# Nanobody substitutions against a Solirubrobacter receiver domain

The target was a response regulator receiver domain-containing protein from Solirubrobacter.

Target sequence: MPELPSALVVDDDPVSLMLLSAWATGAGLKPATATDGLQAHRILLSGLKPAVIVTDIEMPKLDGHALIKRVRENVALSTIPVIVVSSQPPEDEHEADHWFGKGDSARVTSVLRAVAAAAG

Starting nanobody, numbered sequentially rather than by an antibody scheme: QVQLQESGGGLVQAGGSLRLSCKASGIILSGNFVTWYRQAPGKERELVALINIDGKSGTVDSVKGRFTISRDNVQNTVYLEMNNLKPEDTAVYYCNAFNIKSADEYWGQGTQVTVSS

Backbone model:
């Protein structure tokens, strides 16, 4: 069996992290988890090449906006799709490909399935 | 035919307790990721609590220490035990089941919780 494509799931709330991981698994992605943007960035630099990054915004150490900026500035990572899943409303200027609320399960899982299919 | 039915809502004074139930037919809840959400009038639906297929569970910070989620596999029911209720807990509470293998998702119709001062 081919390996499932990875999803990097980032949220400092352990309950939200469990929810996002369940959604990624259901979409056919293998979740790798991080509890803040700094840990997420370290995982990316260590060689994980996820098909998608799913991240909260309000996180300690390195927030979601700063994480996305780091991803977009790195040529090796810059094209990875980024989905924000946050209780905060979308900001006028953001570099995420999608921005959803934590109650938007149908929309988030639809995008994740599309990403998983494109990576396979 | 899959159905999720919430029950146990009602009117309660602040400081009181309620136990919500989410009873399933047509699916086995222990094979699903089960989540409680709530939605107050004019507000976005928000996450409250969840329980995974392996039994790991949790509640969001705003209800931590006051709400507990649990599962009874014999009754095919997930519970939300709500203690020390506050007026801001007033909302319609919804049960959601998500099958992590098939990505099938099911919603209940909701049960109203009203907390008066």
């Amino acid at each position: 069996m081919p390996e499932l494509p990875s999803a990097l799931v980032v949220d400092d709330d352990p309950v939200s992290l469990m929810l996002l991981s369940a959604w990624a698994t259901g979409a056919g992605l293998k979740p790798a988890t991080a509890t803040d943007g700094l840990q997420a960035h370290r995982i990316l630099l260590s060689g994980l090449k996820p098909a998608v990054i799913v991240t909260d915004i309000e996180m300690p150490k390195l927030d979601g906006h700063a994480l996305i900026k780091r991803v977009r500035e790195n040529v090796a990572l810059s094209t990875i799709p980024v989905i924000v899943v946050s209780s905060q409303p979308p900001e006028d200027e953001h570099e995420a490909d999608h921005w959803f609320g934590k109650g938007d399960s149908a929309r988030v899982t639809s995008v994740l399935r599309a990403v998983a299919a494109a990576a396979g | 035919q899959v159905q999720l039915q919430e029950s146990g809502g009602g009117l309660v004074q602040a400081g009181g307790s309620l136990r919500l139930s989410c009873k399933a037919s047509g699916i086995i809840l222990s094979g699903n990721f089960v989540t409680w959400y709530r939605q107050a009038p004019g507000k976005e639906r928000e996450l409250v609590a969840l329980i995974n297929i392996d039994g790991k569970s949790g509640t969001v910070d705003s209800v931590k220490g006051r709400f507990t989620i649990s599962r009874d596999n014999v009754q095919n029911t997930v519970y939300l035990e709500m203690n020390n209720l506050k007026p801001e807990d007033t909302a319609v509470y919804y049960c959601n089941a998500f099958n992590i293998k098939s990505a099938d998702e099911y919603w209940g119709q909701g049960t109203q919780v009203t907390v008066s001062s």

All structures and binding effects described here were predicted by computation, and none was measured.

## Round 1: I100T

The first substitution, I100T, fell in the binder's CDR3, where isoleucine rested against A22 and T25 on a target helix. The variant ranked better and became the baseline. Threonine kept both contacts, so the contacts alone did not explain the gain. Possibly this site suited a side chain that could still pack while offering a polar group to water.

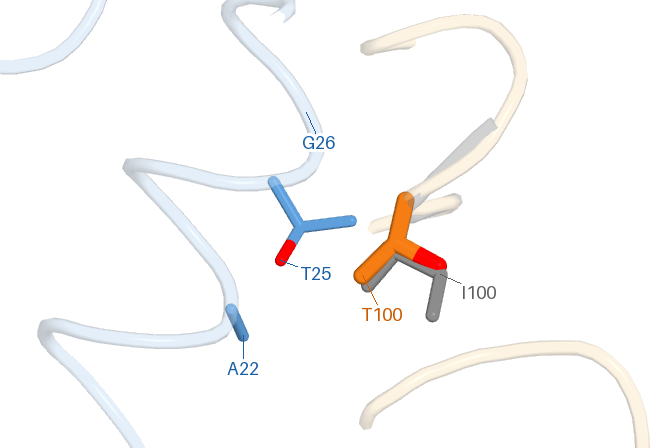
I100T beside target A22, T25 and G26, with the old side chain in gray, the new one in orange and target residues in blue. Dashes in these pictures mark polar contacts in a single prediction; the text counts only contacts that most of the models share.

## Round 2: F33I

In CDR1, F33 lay across target M18, L19 and A22, and F33I exchanged its ring for a branched aliphatic group. The ranking hardly moved, and the baseline kept phenylalanine. Isoleucine reached only A22, while binder L47 picked up target S16 and binder L50 lost target V15. The ring therefore seemed dispensable, at least with another hydrophobic residue in its place.

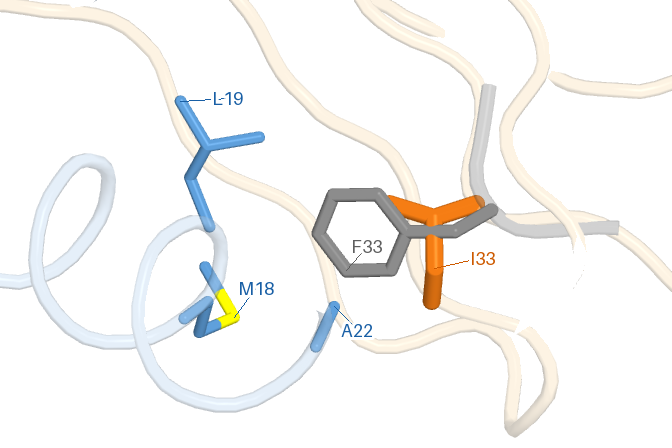
F33I with target M18, L19 and A22.

## Round 3: F98K

F98K put a lysine into CDR3 where phenylalanine had contacted target A22, W23, G26 and T109. This design scored far below the baseline and was dropped. The nanobody was modelled in a different pose, with K98 against target T79, forming a salt bridge to target D97 and lying near the like charge of target R72. The original, largely nonpolar site probably could not compensate for burying a charge.

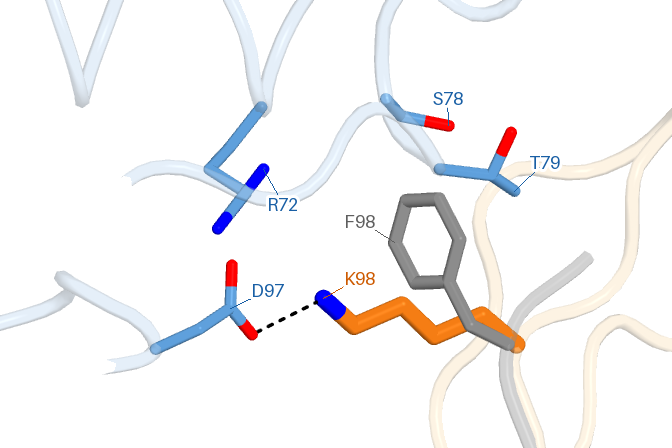
F98K with target R72, S78, T79 and D97, the old binder superimposed on the new pose.

## Round 4: K56V

The CDR2 residue K56 leaned on target M18, and K56V shortened it and removed its charge. The two designs ranked about level, so lysine stayed. Valine touched M18 as well, which suggested that a little hydrocarbon was enough here and that the charge mattered little.

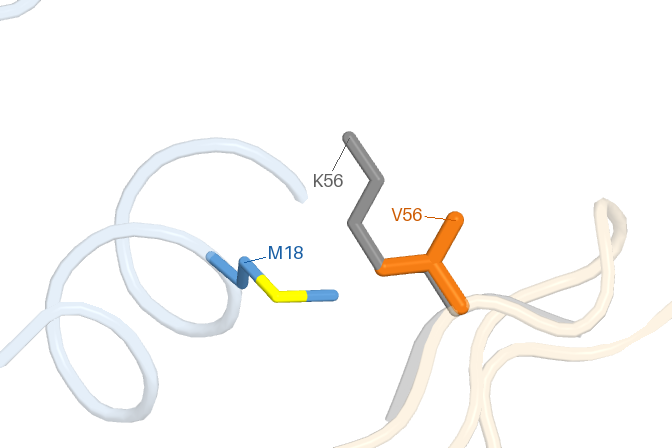
K56V next to target M18.

## Round 5: G58D

G58D added an acidic side chain to CDR2 at a glycine that only grazed target V15. The result was expected to be a weaker binder and was set aside. Aspartate and binder V60 both settled against V15, and binder T100 gained a main-chain hydrogen bond with the backbone of target G26. The cost of stripping water from a carboxylate beside a valine may have outweighed these additions.

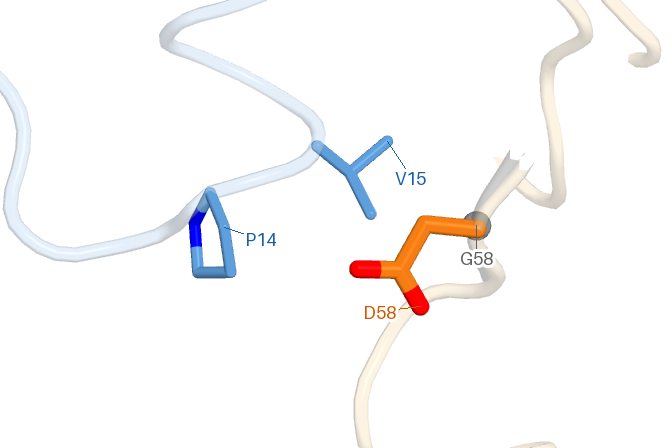
G58D with target P14 and V15.

## Round 6: L50K

L50, also in CDR2, sat on the hydrophobic patch formed by target V15, M18 and L19. With L50K, the design ranked far worse, and leucine was retained. The variant could not be placed reliably on the target, so there were no new contacts to interpret. Most likely the patch offered the charged amine nothing to replace its surrounding water.

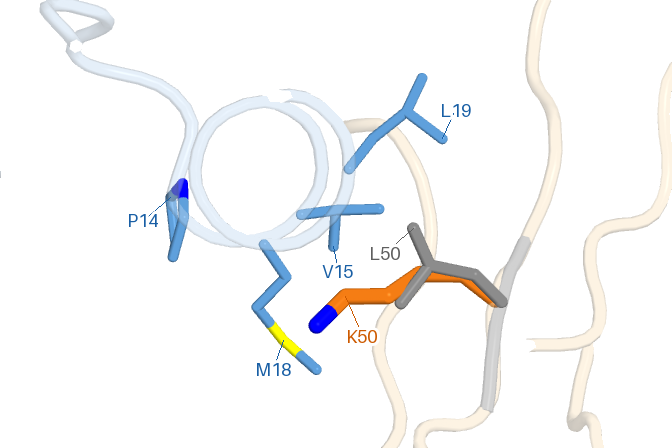
L50K with target P14, V15, M18 and L19, the variant superimposed on the earlier design's pose.

## Round 7: A103G

A103G removed the methyl group from a CDR3 alanine that made glancing contact with target G26 and R113. It scored above the baseline and was carried forward alongside I100T. Glycine brushed the same residues just as lightly, leaving no obvious explanation in the contacts. Its greater backbone freedom may have let the loop sit more comfortably against the target.

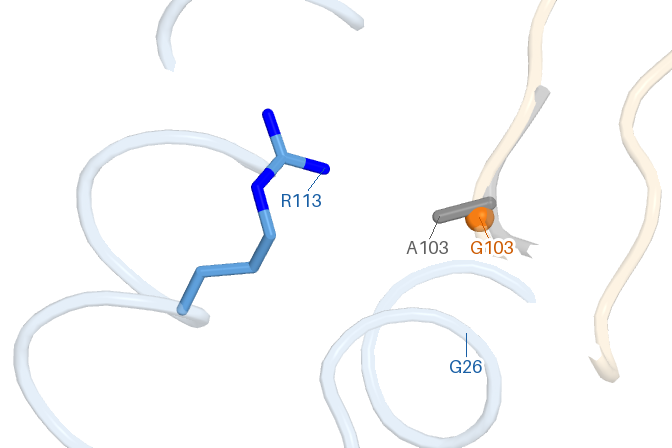
A103G with target G26 and R113.

## Round 8: N52F

N52 in CDR2 lay just within reach of target M18, and N52F replaced its small amide with an aromatic ring. The variant ranked far lower and was discarded. Phenylalanine did press against M18, normally a favorable pairing, so the contacts did not account for the drop. The ring may have been too bulky, or the asparagine may have helped shape CDR2.

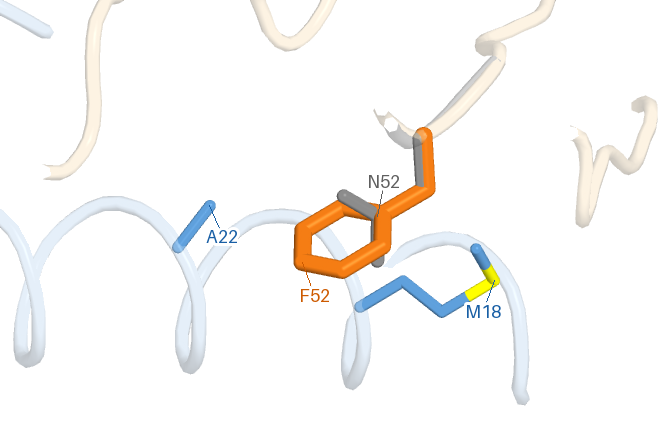
N52F near target M18 and A22.

## Round 9: T100S

T100S took a methyl group from the CDR3 threonine that contacted target A22 and T25. The design was expected to be a much weaker binder, and threonine stayed. Serine held on to T25 but lost A22. Its backbone hydrogen-bonded to that of target G26, and the backbone of binder G103 bonded to target R113. These bonds apparently could not make up for the missing packing on A22.

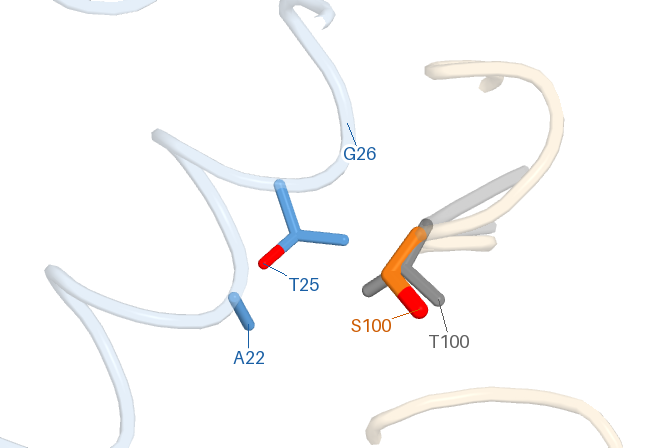
T100S with target A22, T25 and G26.

## Round 10: T100E

At the same position, T100E put a longer, acidic side chain in place of the threonine lying on target A22 and T25. It scored about even with the baseline and was not adopted. Glutamate kept A22 and gave up T25, while binder N52 gained packing against target M18. Taken with the serine result, this pointed to A22 as the more important partner for position 100.

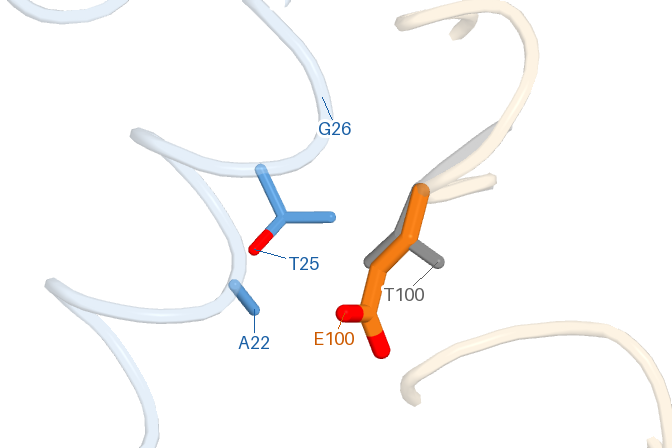
T100E with target A22, T25 and G26.

## Round 11: N96Y

N96Y enlarged a residue at the base of CDR3 that had only skimmed target S105. The ranking was essentially unchanged, and asparagine remained. Tyrosine rested on S105 and hydrogen-bonded to target W23. There seemed to be room for the ring, although its new interactions brought no net predicted benefit.

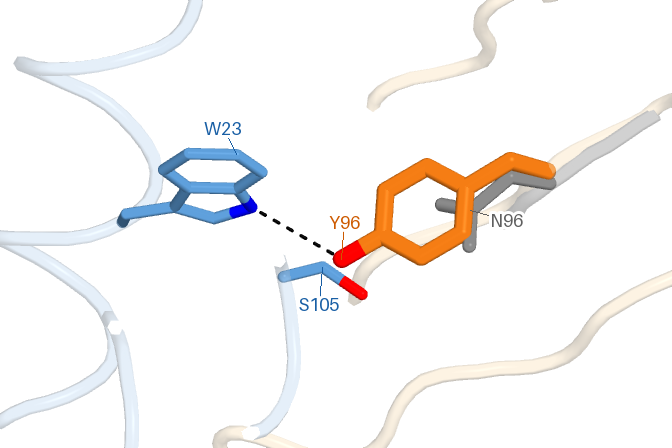
N96Y with target W23 and S105.

## Round 12: E105Y

The binder's E105, in CDR3, formed a hydrogen bond with the target's S105. E105Y, which swapped the carboxylate for a phenol, ranked far worse and was not kept. The prediction gave no dependable arrangement of the complex. Loss of the hydrogen bond, loss of the charge or the added bulk could each have been responsible, and this one substitution could not separate them.

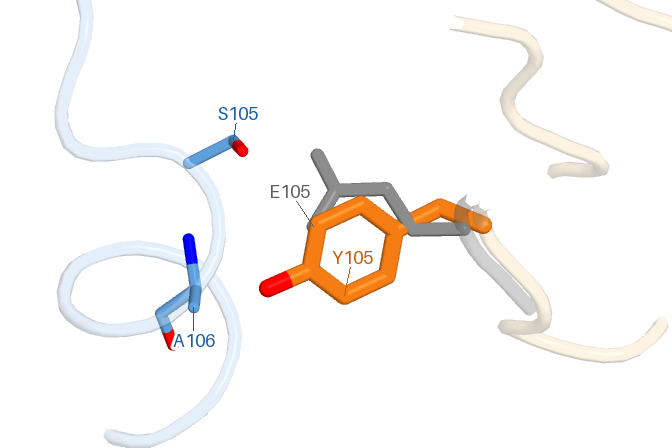
E105Y with target S105 and A106, the variant overlaid on the earlier design's pose.

## Round 13: F98L

F98L placed a smaller hydrophobic residue where the CDR3 phenylalanine met target A22, W23, G26 and T109. The variant ranked higher, making I100T+A103G+F98L the baseline. Leucine retained only A22 and W23, but hydrogen bonds appeared elsewhere: framework R45 reached the backbone of target G103, and the backbone of the binder's own G103 engaged target R113. Unlike lysine, leucine preserved the nonpolar contact, and its smaller size may have allowed neighboring parts of the interface to close up.

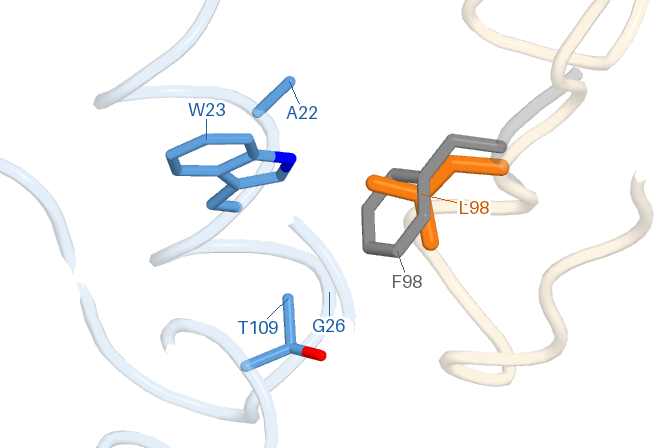
F98L with target A22, W23, G26 and T109.

## Round 14: L50F

L50F introduced an aromatic ring at the CDR2 leucine covering target V15, M18 and L19. It scored far below the baseline, which stayed as it was. Phenylalanine contacted V15 and M18 but not L19, and binder L47 and V60 both gained contact with V15. Hydrophobicity alone was evidently insufficient, perhaps because a broad, rigid ring fitted this patch poorly.

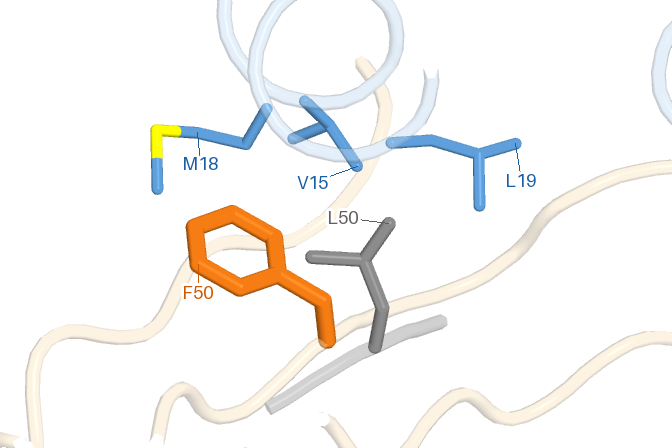
L50F with target V15, M18 and L19.

## Round 15: F33R

F33R brought a positive charge to the CDR1 position that lay over target M18, L19 and A22. The design ranked worse and was left behind. The nanobody adopted another pose, in which arginine hydrogen-bonded to the backbone of target T79 and lay against target P81. Since isoleucine had been tolerated, the likely problem was placing a charged group on the nonpolar helix face.

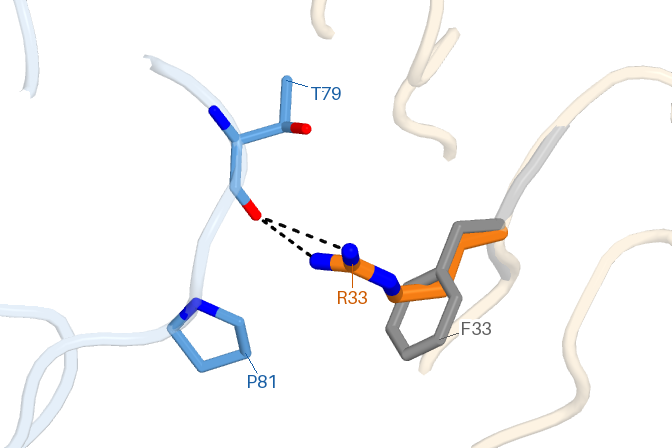
F33R with target T79 and P81, the old binder overlaid on the new pose.

## Round 16: L50I

L50I changed the branching, but not the size, of the CDR2 side chain on target V15, M18 and L19. Neither design clearly outranked the other, so leucine was kept. Isoleucine touched V15 and M18 and lost L19, just as phenylalanine had. Losing L19 was therefore unlikely to explain the L50F result, and a need for a medium-sized aliphatic residue fitted the position 50 variants better.

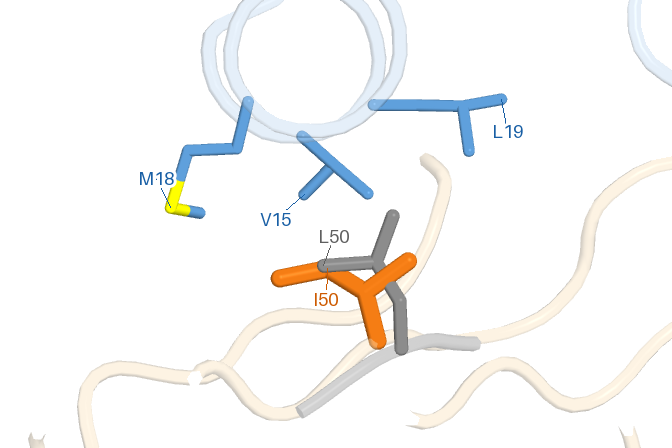
L50I with target V15, M18 and L19.

## Round 17: G103N

Binder G103 was hydrogen-bonded through its backbone to target R113, and G103N gave this CDR3 position an amide side chain. A weaker binder was predicted, and glycine stayed. Asparagine lay against target G26, but the bond to R113 was gone. Accommodating the side chain may have shifted the loop's backbone away from the arginine.

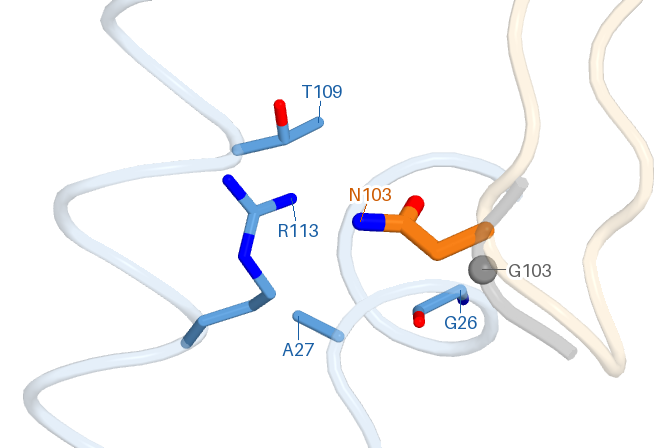
G103N with target G26, A27, T109 and R113.

## Round 18: G103S

G103S placed a smaller polar residue at the same binder glycine, whose backbone partner was target R113. The variant ranked lower and was not taken forward. Serine hydrogen-bonded to the backbone of target G26 instead, and binder T100 also came against G26. Even a small side chain seemed to cost more than it returned, as the earlier comparison with alanine had suggested.

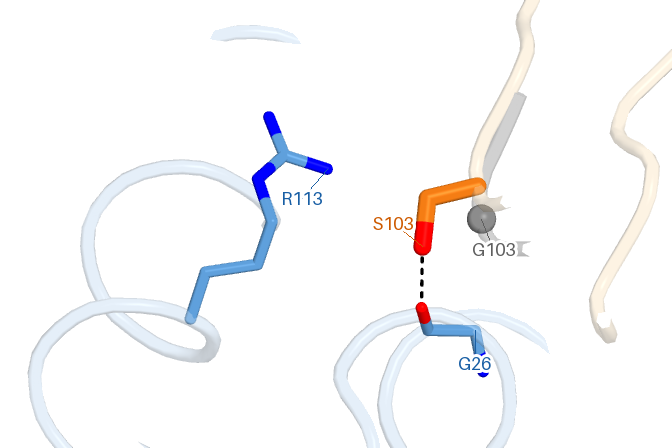
G103S with target G26 and R113.

## Round 19: G103L

G103L replaced the binder glycine bonded to target R113 with a bulky hydrophobic residue. This design ranked far below the baseline and was rejected. Leucine contacted target G26, A27, T109 and R113 but lacked the backbone bond to R113. Binder Y37 and the main chain of binder T100 gained hydrogen bonds to the target backbone at K102 and G26, respectively. Meanwhile, binder R45 lost its bond to target G103, binder L98 lost target A22, and binder T100 lost target T25. The leucine probably acted as a wedge, making its own contacts at the expense of the surrounding fit.

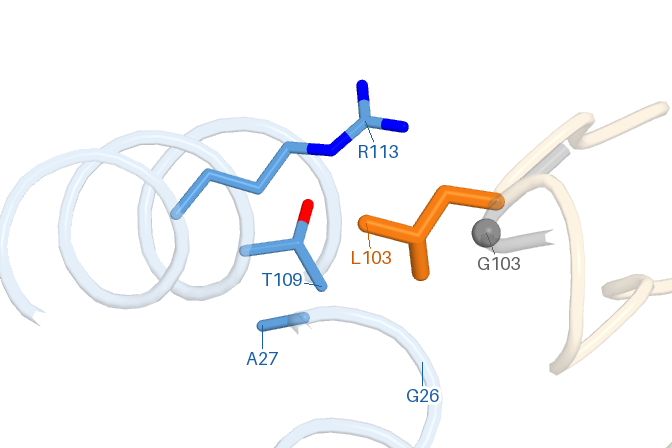
G103L with target G26, A27, T109 and R113.

## The best design

The best design was the baseline established in round 13, I100T+A103G+F98L, with all three substitutions in CDR3. It ranked far better than the starting nanobody, and its interface was predicted with confidence.

Final sequence: QVQLQESGGGLVQAGGSLRLSCKASGIILSGNFVTWYRQAPGKERELVALINIDGKSGTVDSVKGRFTISRDNVQNTVYLEMNNLKPEDTAVYYCNALNTKSGDEYWGQGTQVTVSS

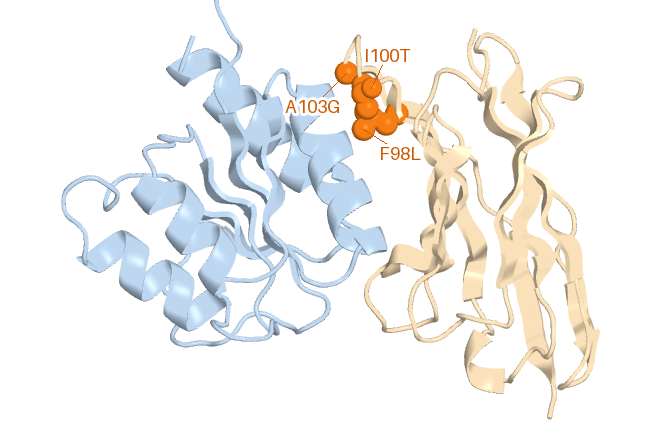
The whole final complex, with the target in pale blue, the binder in pale orange and the side chains that differ from the start as orange spheres.

## What this target wants from a binder

The predictions favored nonpolar coverage of the target helix face bearing V15, M18, L19, A22 and W23, supplied mainly by binder positions 33, 50 and 98. Phenylalanine or isoleucine served at 33, leucine or isoleucine served at 50, and leucine did best at 98. A positive charge at any of these ranked lower and either changed the pose or left it uncertain.

Around that core, they favored a polar residue at binder position 100 that still reached target A22, either threonine or glutamate. Glycine was preferred at binder position 103, where its backbone could bond to target R113, and glutamate was preferred to tyrosine at 105, opposite target S105. The framework also took part, with L47 on target L19 and with Y37 and R45 at the target's loop residue G103. Binder D61 remained near the like charge of target D13, but none of these framework positions was varied.

The predictions disfavored phenylalanine at binder positions 50 and 52, aspartate at 58, serine at 100 and every side chain tried at 103. Several of those variants added contacts and still ranked lower, whereas each retained substitution made a CDR3 residue smaller. Overall, the models favored a compact CDR3 that kept its packing on target A22 and W23 and left room for the neighboring backbone hydrogen bonds.